# Editing a minibinder against BamD

The target is the outer membrane protein assembly factor BamD, from unclassified Elusimicrobiota.

Target sequence: MTKYFLIVLALYGGCYYLWPHFSLYKGLALTKSRSGARWVPPMEYYIGVVYYQKEDYPRAQEAFTQLLAASPTGYYVPRALIYLSDAADRTRDWDVAKAAAARYVEEFPDGKEIELMRKRLEMLKYHHP

Starting binder sequence: MLSPEEQRRAVELAARIHREYLAEGGNPRDIEELFRFARERIAGLSKETRSYVYIALFFAFLQ

Backbone model:
């Protein structure tokens, strides 16, 4: 099967406004049903990032929560925690936002974003105890 | 909701942005870099149009 042909058709046929949104959410459901496959963590991450960029923070939160539950250790975990904390904060789910930030600070003290995440955790605890 | 014509223009814009990104040496496996590249180029568009462009870019990224 020629995946480039199908992808080009999907982009060109993406004039159907329901198809791209429908495909994205179905993809998130598919990754949940296949949670043991090696392709699932990167796909869940990408879907979460797309939802984040579209400013669909509840769906981004859903995707990153799903990723972290299915793959609690792995390459994407520190980046997913950063996104989840931010998306949950924007969704006003402050318990999830605090938990994600706290987990990053505890598990990744040498992480690239450690100072950002410490500050975010402090601010979240102060404003939303 | 975008009209069919607005959807077509958004898909074409996404394709152009993706080609320019690769032509400027962008990492073809870095979706965050692609989206940062796109953000400045679509900032003047409506939220609905930007959302559609990001979805189209995602499908282009998967190629």
């Amino acid at each position: 099967m020629t995946k480039y042909f199908l992808i080009v058709l999907a982009l060109y046929g993406g004039c159907y406004y329901l198809w791209p949104h429908f495909s994205l959410y179905k993809g998130l459901a598919l990754t949940k049903s296949r949670s043991g496959a090696r392709w699932v963590p990167p796909m869940e991450y990408y879907i979460g990032v797309v939802y984040y960029q579209k400013e669909d923070y509840p769906r981004a939160q859903e995707a990153f929560t799903q990723l972290l539950a299915a793959s609690p250790t792995g390459y994407y975990v520190p980046r997913a925690l950063i996104y989840l904390s931010d998306a949950a904060d924007r969704t006003r789910d402050w318990d999830v936002a605090k938990a994600a930030a706290a987990r990053y600070v505890e598990e990744f003290p040498d992480g690239k974003e450690i100072e950002l995440m410490r500050k975010r955790l402090e601010m979240l605890k102060y404003h939303h105890p | 909701m975008l009209s069919p014509e607005e959807q077509r223009r958004a898909v074409e814009l996404a394709a152009r942005i993706h080609r320019e990104y690769l032509a400027e040496g962008g990492n073809p496996r870095d979706i965050e870099e692609l989206f940062r590249f796109a953000r400045e180029r679509i900032a003047g568009l409506s939220k609905e149009t930007r959302s559609y462009v990001y979805i189209a870019l995602f499908f282009a990224f998967l190629q």

Every structure and binding outcome here is a prediction from a computed model of the interface, not a measurement.

## Tyr54 to Val

With the starting design as the reference, what happens when binder Tyr54, in helix 3, becomes Val?

Prediction: The edit is predicted to weaken binding, so the reference stays. Tyr54 rests against target Gln53, and the shorter Val may offer less surface there. The mutant has no reliable modeled pose to confirm this.

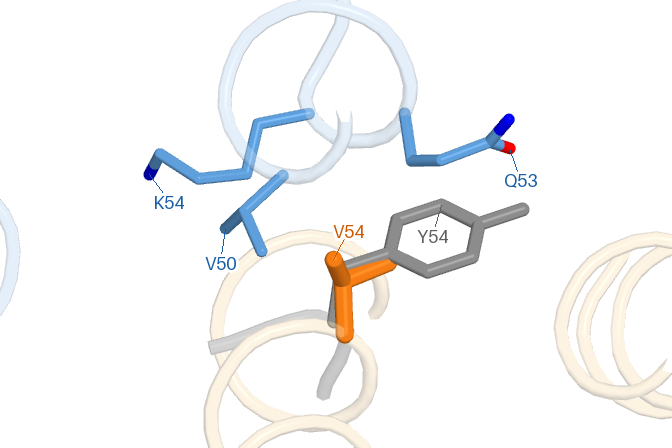
Binder Tyr54 to Val near target Val50, Gln53 and Lys54, with the old side chain gray, the new one orange and target residues blue. These views use one predicted model apiece and draw its polar contacts as dashes; a bond that most other predictions lack is treated as absent in the text.

## Tyr54 to His

How does His fare at the same binder position?

Prediction: Binding is predicted to weaken sharply, and the edit is dropped. His keeps a ring but is smaller and more polar than Tyr, so it may cover target Gln53 less well. Its placement is uncertain.

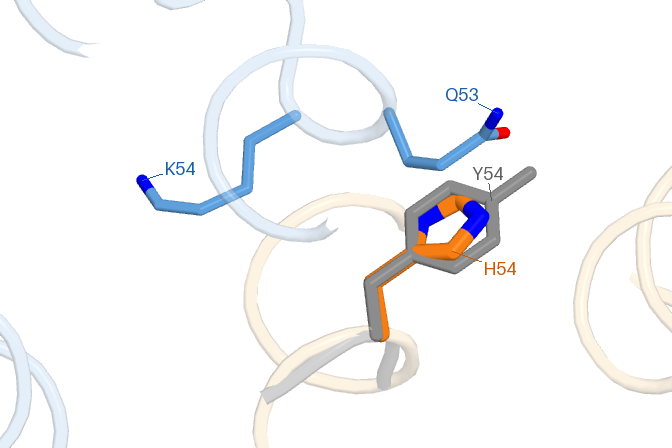
Binder Tyr54 to His, overlaid on the reference pose, near target Gln53 and Lys54.

## Arg50 to Asn

What follows from changing Arg50 to Asn in the binder's helix 3?

Prediction: This mutant is predicted to bind much more weakly and is set aside. Arg50 only grazes target Glu55, and no clear pose emerges with Asn. That faint contact hardly explains the loss, though removing a positive charge near an acid may contribute.

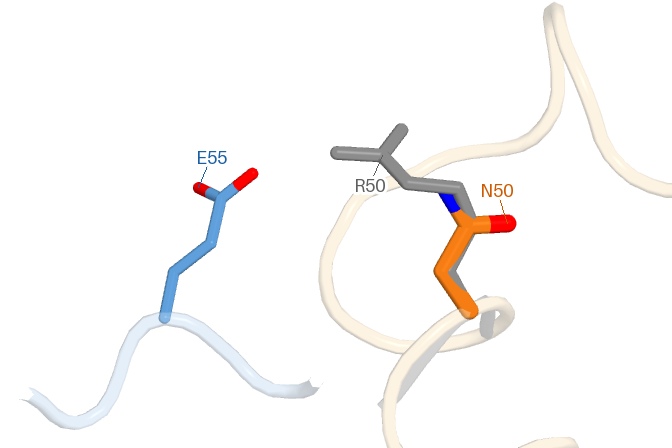
Binder Arg50 to Asn, overlaid on the reference pose, near target Glu55.

## Gln7 to Met

What does replacing binder Gln7, in helix 1, with Met do?

Prediction: It is predicted to weaken binding greatly, so Gln7 stays. Gln7 lies against target loop residues Tyr16 and Tyr17 and hydrogen-bonds to the Tyr17 backbone. Met has similar length but no amide for that bond, which may be why the mutant lacks a dependable pose.

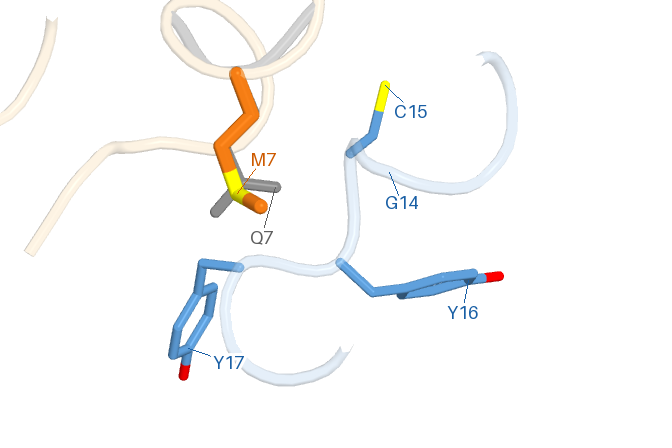
Binder Gln7 to Met, overlaid on the reference pose, near target Gly14, Cys15, Tyr16 and Tyr17.

## Met1 to Phe

How does the binder respond when Met1, in its opening loop, becomes Phe?

Prediction: A large drop in binding is predicted, and the reference holds. Met1 leans on target Tyr17. A rigid ring may fit there less easily than a flexible chain, although the mutant's position is too uncertain to tell.

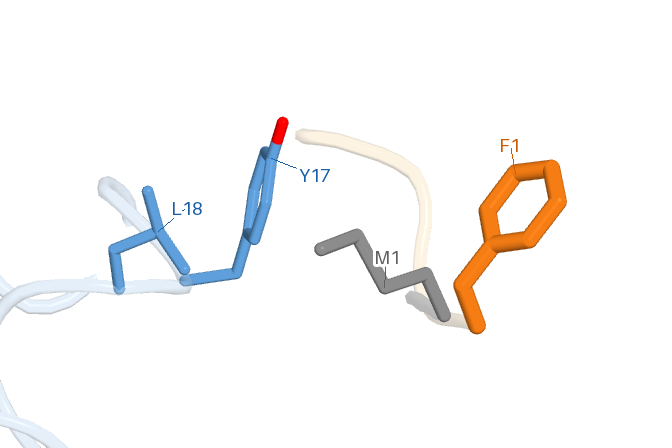
Binder Met1 to Phe, overlaid on the reference pose, near target Tyr17 and Leu18.

## Glu32 to Met and Lys47 to His

What is the joint effect of binder Glu32 to Met, in helix 2, and Lys47 to His, in helix 3?

Prediction: Together they are predicted to weaken binding severely, and neither is kept. Glu32 hydrogen-bonds to target Tyr45 and Tyr83 and touches Val49, while Lys47 forms a salt bridge with target Glu55. Nonpolar Met and mostly neutral His are poor substitutes for those charged groups. The mutant has no settled pose, and either edit could be responsible.

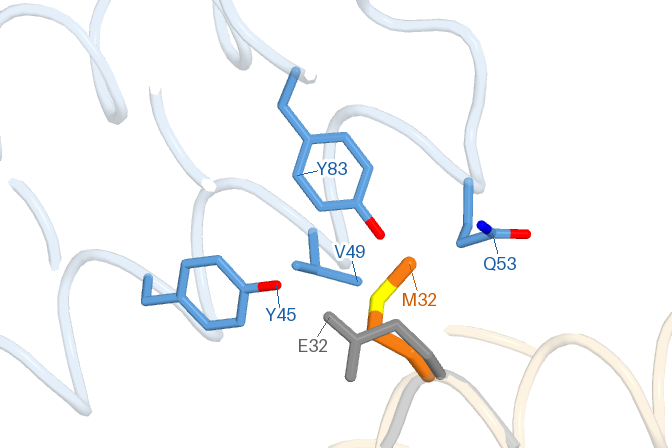
Binder Glu32 to Met, overlaid on the reference pose, near target Tyr45, Val49, Gln53 and Tyr83.

## Glu32 to Leu

What if binder Glu32 alone changes, this time to Leu?

Prediction: The edit is predicted to weaken binding substantially and is discarded. Leu could in principle pack against target Val49, but it cannot accept hydrogen bonds from Tyr45 and Tyr83. No trustworthy pose results, suggesting that these hydroxyls need a polar partner.

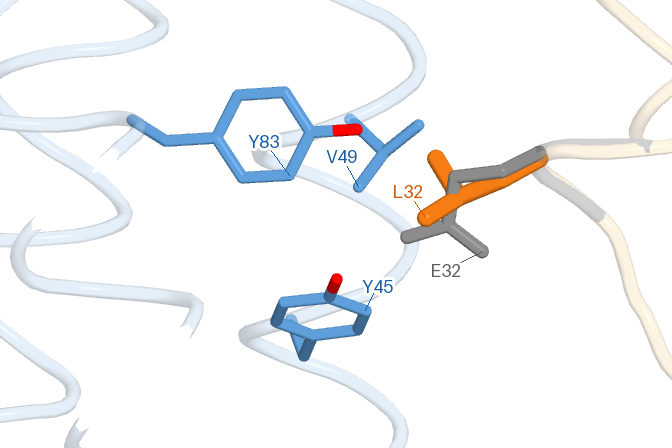
Binder Glu32 to Leu, overlaid on the reference pose, near target Tyr45, Val49 and Tyr83.

## Ile55 to Val and Phe58 to Leu

How do Ile55 to Val and Phe58 to Leu, both in binder helix 3, act together?

Prediction: Much weaker binding is predicted, leaving the reference in place. Ile55 contacts target Pro20, His21 and Lys54, while Phe58 sits against target Leu24, Ile47 and Val50. Both replacements are smaller and may leave this largely hydrophobic patch underfilled. The pose is unresolved, and their effects cannot be separated.

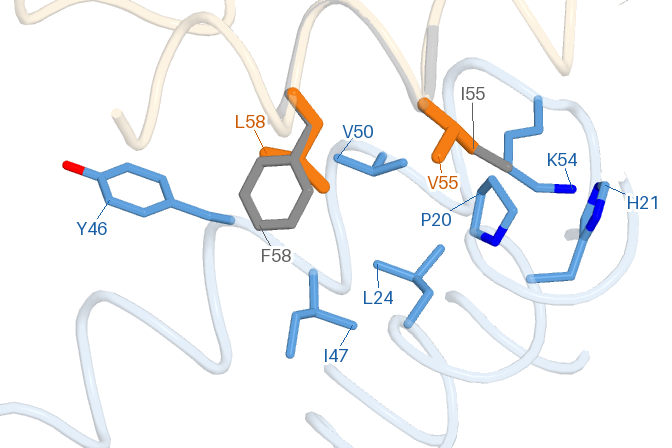
Binder Ile55 to Val and Phe58 to Leu, overlaid on the reference pose, near target Pro20, His21, Leu24, Tyr46, Ile47, Val50 and Lys54.

## Arg29 to Tyr and Tyr52 to Phe

What comes of pairing Arg29 to Tyr, in a binder loop, with Tyr52 to Phe, in helix 3?

Prediction: The pair is predicted to weaken binding markedly and is not carried forward. Arg29 just brushes target Tyr46, and Tyr52 lies on target Pro20. The edits remove a charge and a hydroxyl, but these contacts do not explain why the mutant lacks a convincing pose.

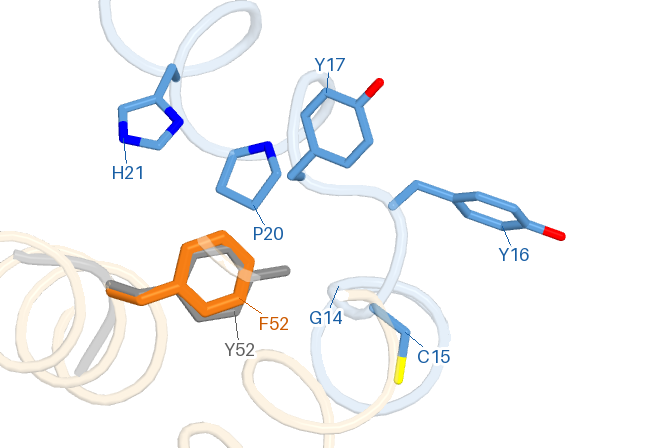
Binder Tyr52 to Phe, overlaid on the reference pose, near target Gly14, Cys15, Tyr16, Tyr17, Pro20 and His21.

## Ser51 to Asp and Phe58 to Leu

How does binder helix 3 respond to Ser51 to Asp combined with Phe58 to Leu?

Prediction: Binding is predicted to weaken a great deal, so both edits are dropped. Ser51 touches and hydrogen-bonds to target Lys54. Asp might seem a natural partner for Lys, but it adds bulk and charge to a close contact, while Leu removes the ring lying on target Leu24, Ile47 and Val50. The mutant cannot be placed reliably, and neither edit is isolated.

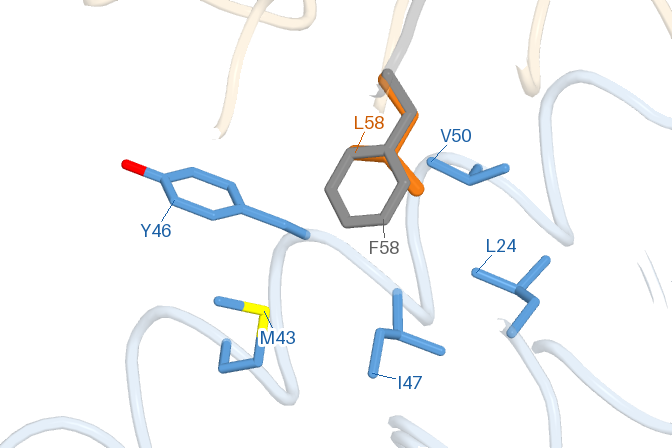
Binder Phe58 to Leu, overlaid on the reference pose, near target Leu24, Met43, Tyr46, Ile47 and Val50.

## Phe35 to Glu

What happens when Phe35, in binder helix 2, becomes Glu?

Prediction: This edit is predicted to weaken binding strongly, and Phe35 remains. Its ring covers target Val49, Val50 and Gln53. Glu would put a charge against the valines with nothing to compensate for lost water, a likely reason that no firm pose appears.

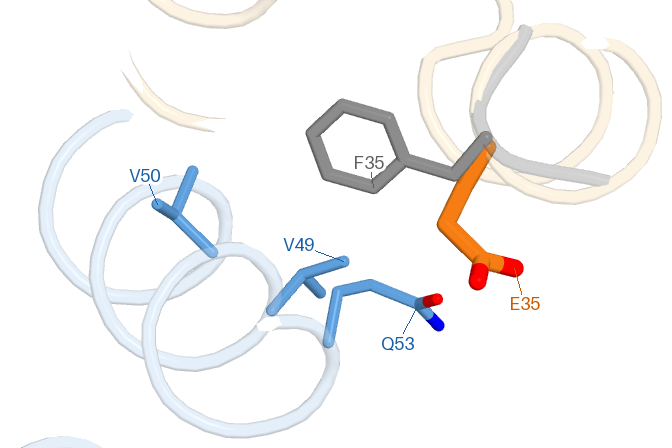
Binder Phe35 to Glu, overlaid on the reference pose, near target Val49, Val50 and Gln53.

## Met1 to Phe and Ala56 to Ser

What results when binder Met1 to Phe is joined by Ala56 to Ser, in helix 3?

Prediction: The mutant is predicted to bind far more weakly, and the reference is unchanged. Met1 contacts target Tyr17, whereas Ala56 has no consistent target contact. The pose is again uncertain. Met1 to Phe alone produces a large predicted loss, so it may suffice to explain this one.

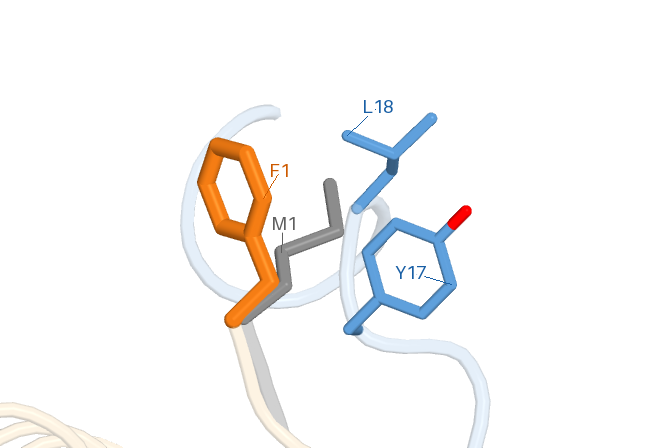
Binder Met1 to Phe, overlaid on the reference pose, near target Tyr17 and Leu18.

## Ile55 to Thr

What does changing Ile55 to Thr in binder helix 3 do?

Prediction: It is predicted to strengthen binding greatly, and this mutant becomes the reference. Ile55 packs against target Pro20, His21 and Lys54. Thr keeps Pro20, trades His21 for Leu24 and hydrogen-bonds to Lys54. Binder Ser51 also gains a backbone hydrogen bond with that lysine.

Thr probably suits this border between nonpolar and charged surface because it carries both a methyl and a hydroxyl. The similarly sized Val, tried only alongside Phe58 to Leu, lacks the hydroxyl.

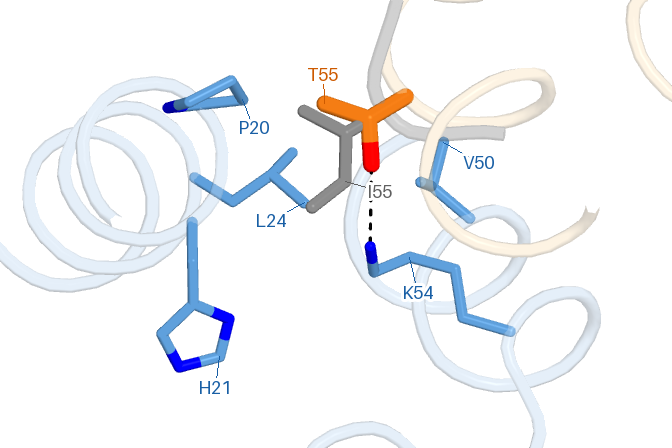
Binder Ile55 to Thr near target Pro20, His21, Leu24, Val50 and Lys54.

## Glu32 to Asp and Tyr54 to Val

With Thr55 in place, how do binder Glu32 to Asp and Tyr54 to Val fare together?

Prediction: They are predicted to strengthen binding, and both enter the reference. Asp32 keeps the hydrogen bonds to target Tyr45 and Tyr83, gives up contact with Val49 and adds a salt bridge to Arg79. In the preceding reference, Tyr54 touches and hydrogen-bonds to target Gln53; Val54 loses that bond but packs against Gln53 and Lys54. Elsewhere, binder Arg50 gains a salt bridge with target Glu55, and binder Tyr52 leaves target Pro20.

Neither edit can take the credit alone. Val54 is predicted to weaken the starting design's binding, so its effect may depend on its neighbors, or Asp32 may outweigh it.

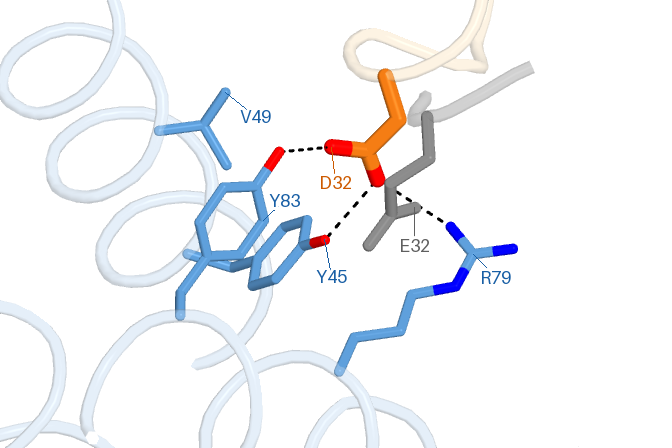
Binder Glu32 to Asp near target Tyr45, Val49, Arg79 and Tyr83.

## Leu2 to Arg

What is the effect of Leu2 to Arg in the binder's opening loop?

Prediction: Weaker binding is predicted, so Leu2 stays. Leu2 hardly reaches target Tyr17, whereas Arg packs against it, and binder Val54 gains contact with target Val50. These added contacts do not account for the decline.

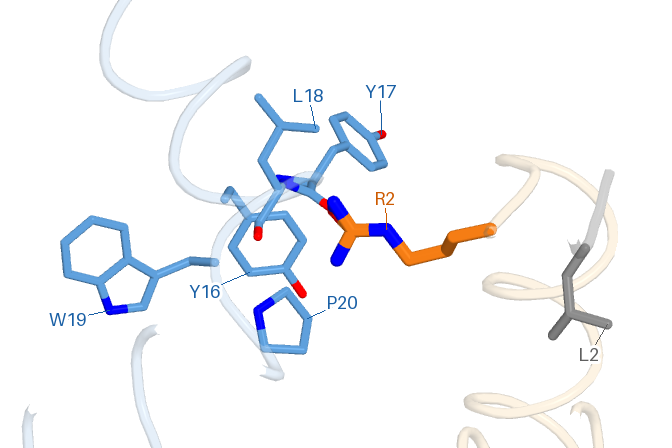
Binder Leu2 to Arg, with the reference binder overlaid on the new pose, near target Tyr16, Tyr17, Leu18, Trp19 and Pro20.

## Phe61 to Tyr

How does the design change when Phe61, in binder helix 3, becomes Tyr?

Prediction: The edit is predicted to weaken binding considerably and is not kept. Tyr61 retains the packing against target Tyr46 and adds a hydrogen bond to it, but the binder shifts. Binder Phe59 picks up target Cys15 and Phe22, while binder Ile31 loses target Val49. Accommodating the hydroxyl may cost more than its bond returns.

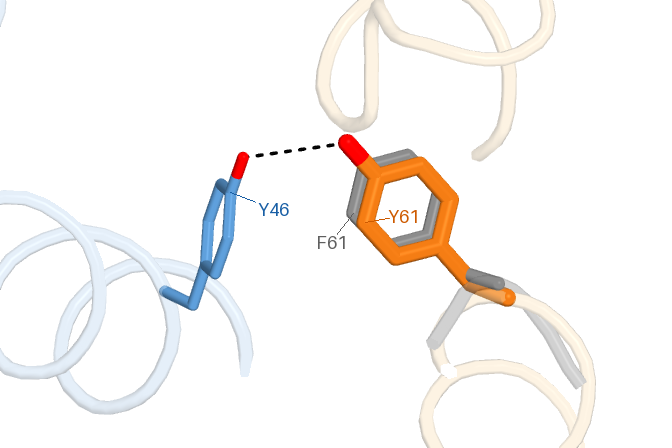
Binder Phe61 to Tyr, with the reference binder overlaid on the new pose, near target Tyr46.

## Asp32 to Tyr

What follows when binder Asp32, in helix 2, becomes Tyr?

Prediction: Binding is predicted to weaken steeply, and Asp32 is retained. Its carboxylate links target Tyr45, Tyr83 and Arg79. Tyr can hydrogen-bond but is bulky and uncharged, and the mutant has no dependable pose. With the Met and Leu mutants, this points to a preference for an acid here.

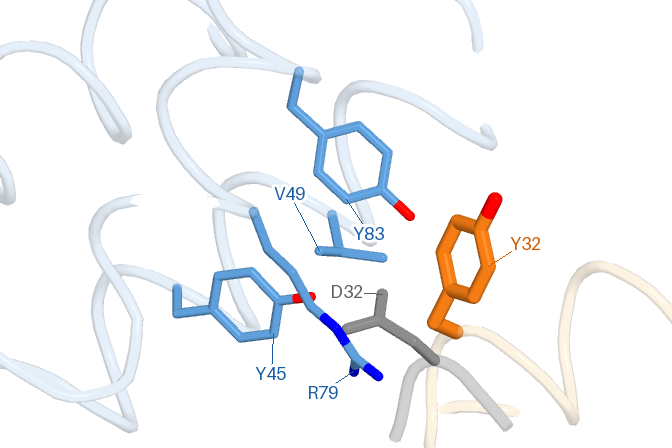
Binder Asp32 to Tyr near target Tyr45, Val49, Arg79 and Tyr83.

## Phe61 to Trp

How does Trp fare in place of binder Phe61?

Prediction: This mutant is predicted to bind more weakly, so the reference stands. Trp still rests on target Tyr46, but binder Ile31 loses target Val49, as it does with Tyr61. Both larger rings may disturb the packing of helix 2.

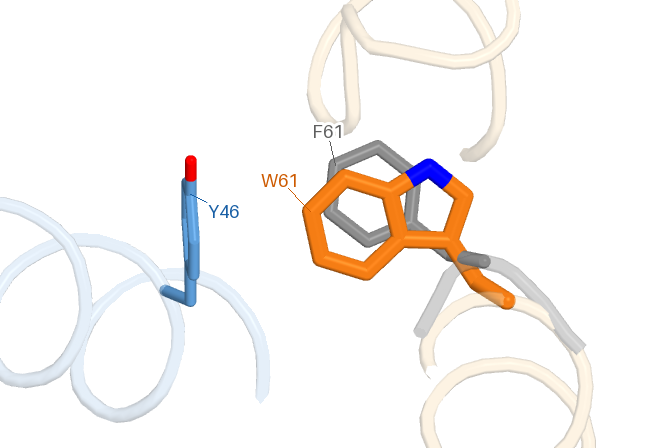
Binder Phe61 to Trp near target Tyr46.

## Ser3 to Tyr

What happens when Ser3, in the binder's opening loop, becomes Tyr?

Prediction: Binding is predicted to stay about the same, and the edit is not adopted. Ser3 has no lasting target contact, and Tyr only skims target Tyr16, while binder Val54 gains target Val50. The ring probably lies too far toward the edge to matter.

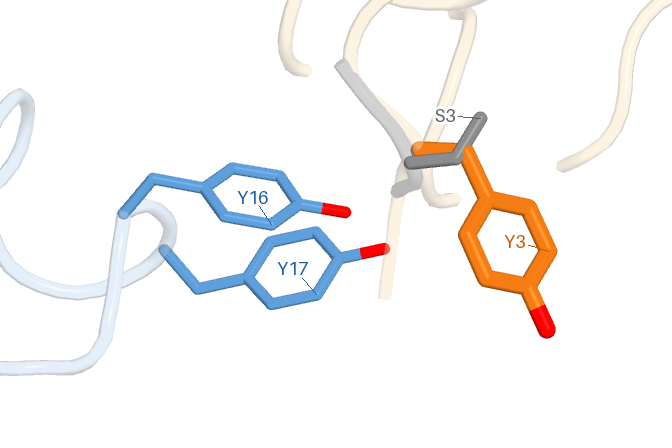
Binder Ser3 to Tyr near target Tyr16 and Tyr17.

## The final design

The best design carries Glu32 to Asp, Tyr54 to Val and Ile55 to Thr. It is predicted to bind much more strongly than the starting design, and its interface is modeled with confidence.

Final binder sequence: MLSPEEQRRAVELAARIHREYLAEGGNPRDIDELFRFARERIAGLSKETRSYVVTALFFAFLQ

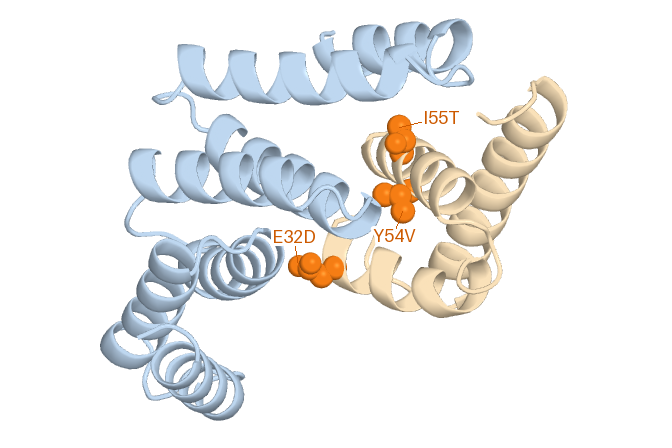
The final complex, with the target pale blue, the binder pale orange and side chains that differ from the start as orange spheres.

## What this target wants from a binder

The predictions favor hydrophobic packing on the target's helices, bordered by well-placed polar groups. Binder Phe35 covers target Val49, Val50 and Gln53, and binder Phe58 covers Leu24, Tyr46 and Val50. Binder Ile31 and Phe61 add packing around target Tyr46. Avoid an acid at position 35 and larger rings at 61. Keeping Phe58 is prudent, although Leu is tested there only in combination.

At binder position 32, the predictions favor an acid facing target Tyr45 and Tyr83, with Asp also reaching Arg79; avoid nonpolar or aromatic replacements. Target Lys54 is best served by small hydroxyl-bearing side chains, binder Ser51 and Thr55, with Thr55 giving the clearest predicted gain from a single edit. Target Glu55 is met by the binder's basic Arg50 and Lys47. Val at binder position 54 is supported only alongside Asp32 and Thr55.

At the target's Tyr17 loop, the predictions favor keeping the binder's flexible Met1 and polar Gln7. Extra contacts from position 2 or 3 bring no predicted gain, and an added hydrogen bond is a poor trade when it comes with displaced packing.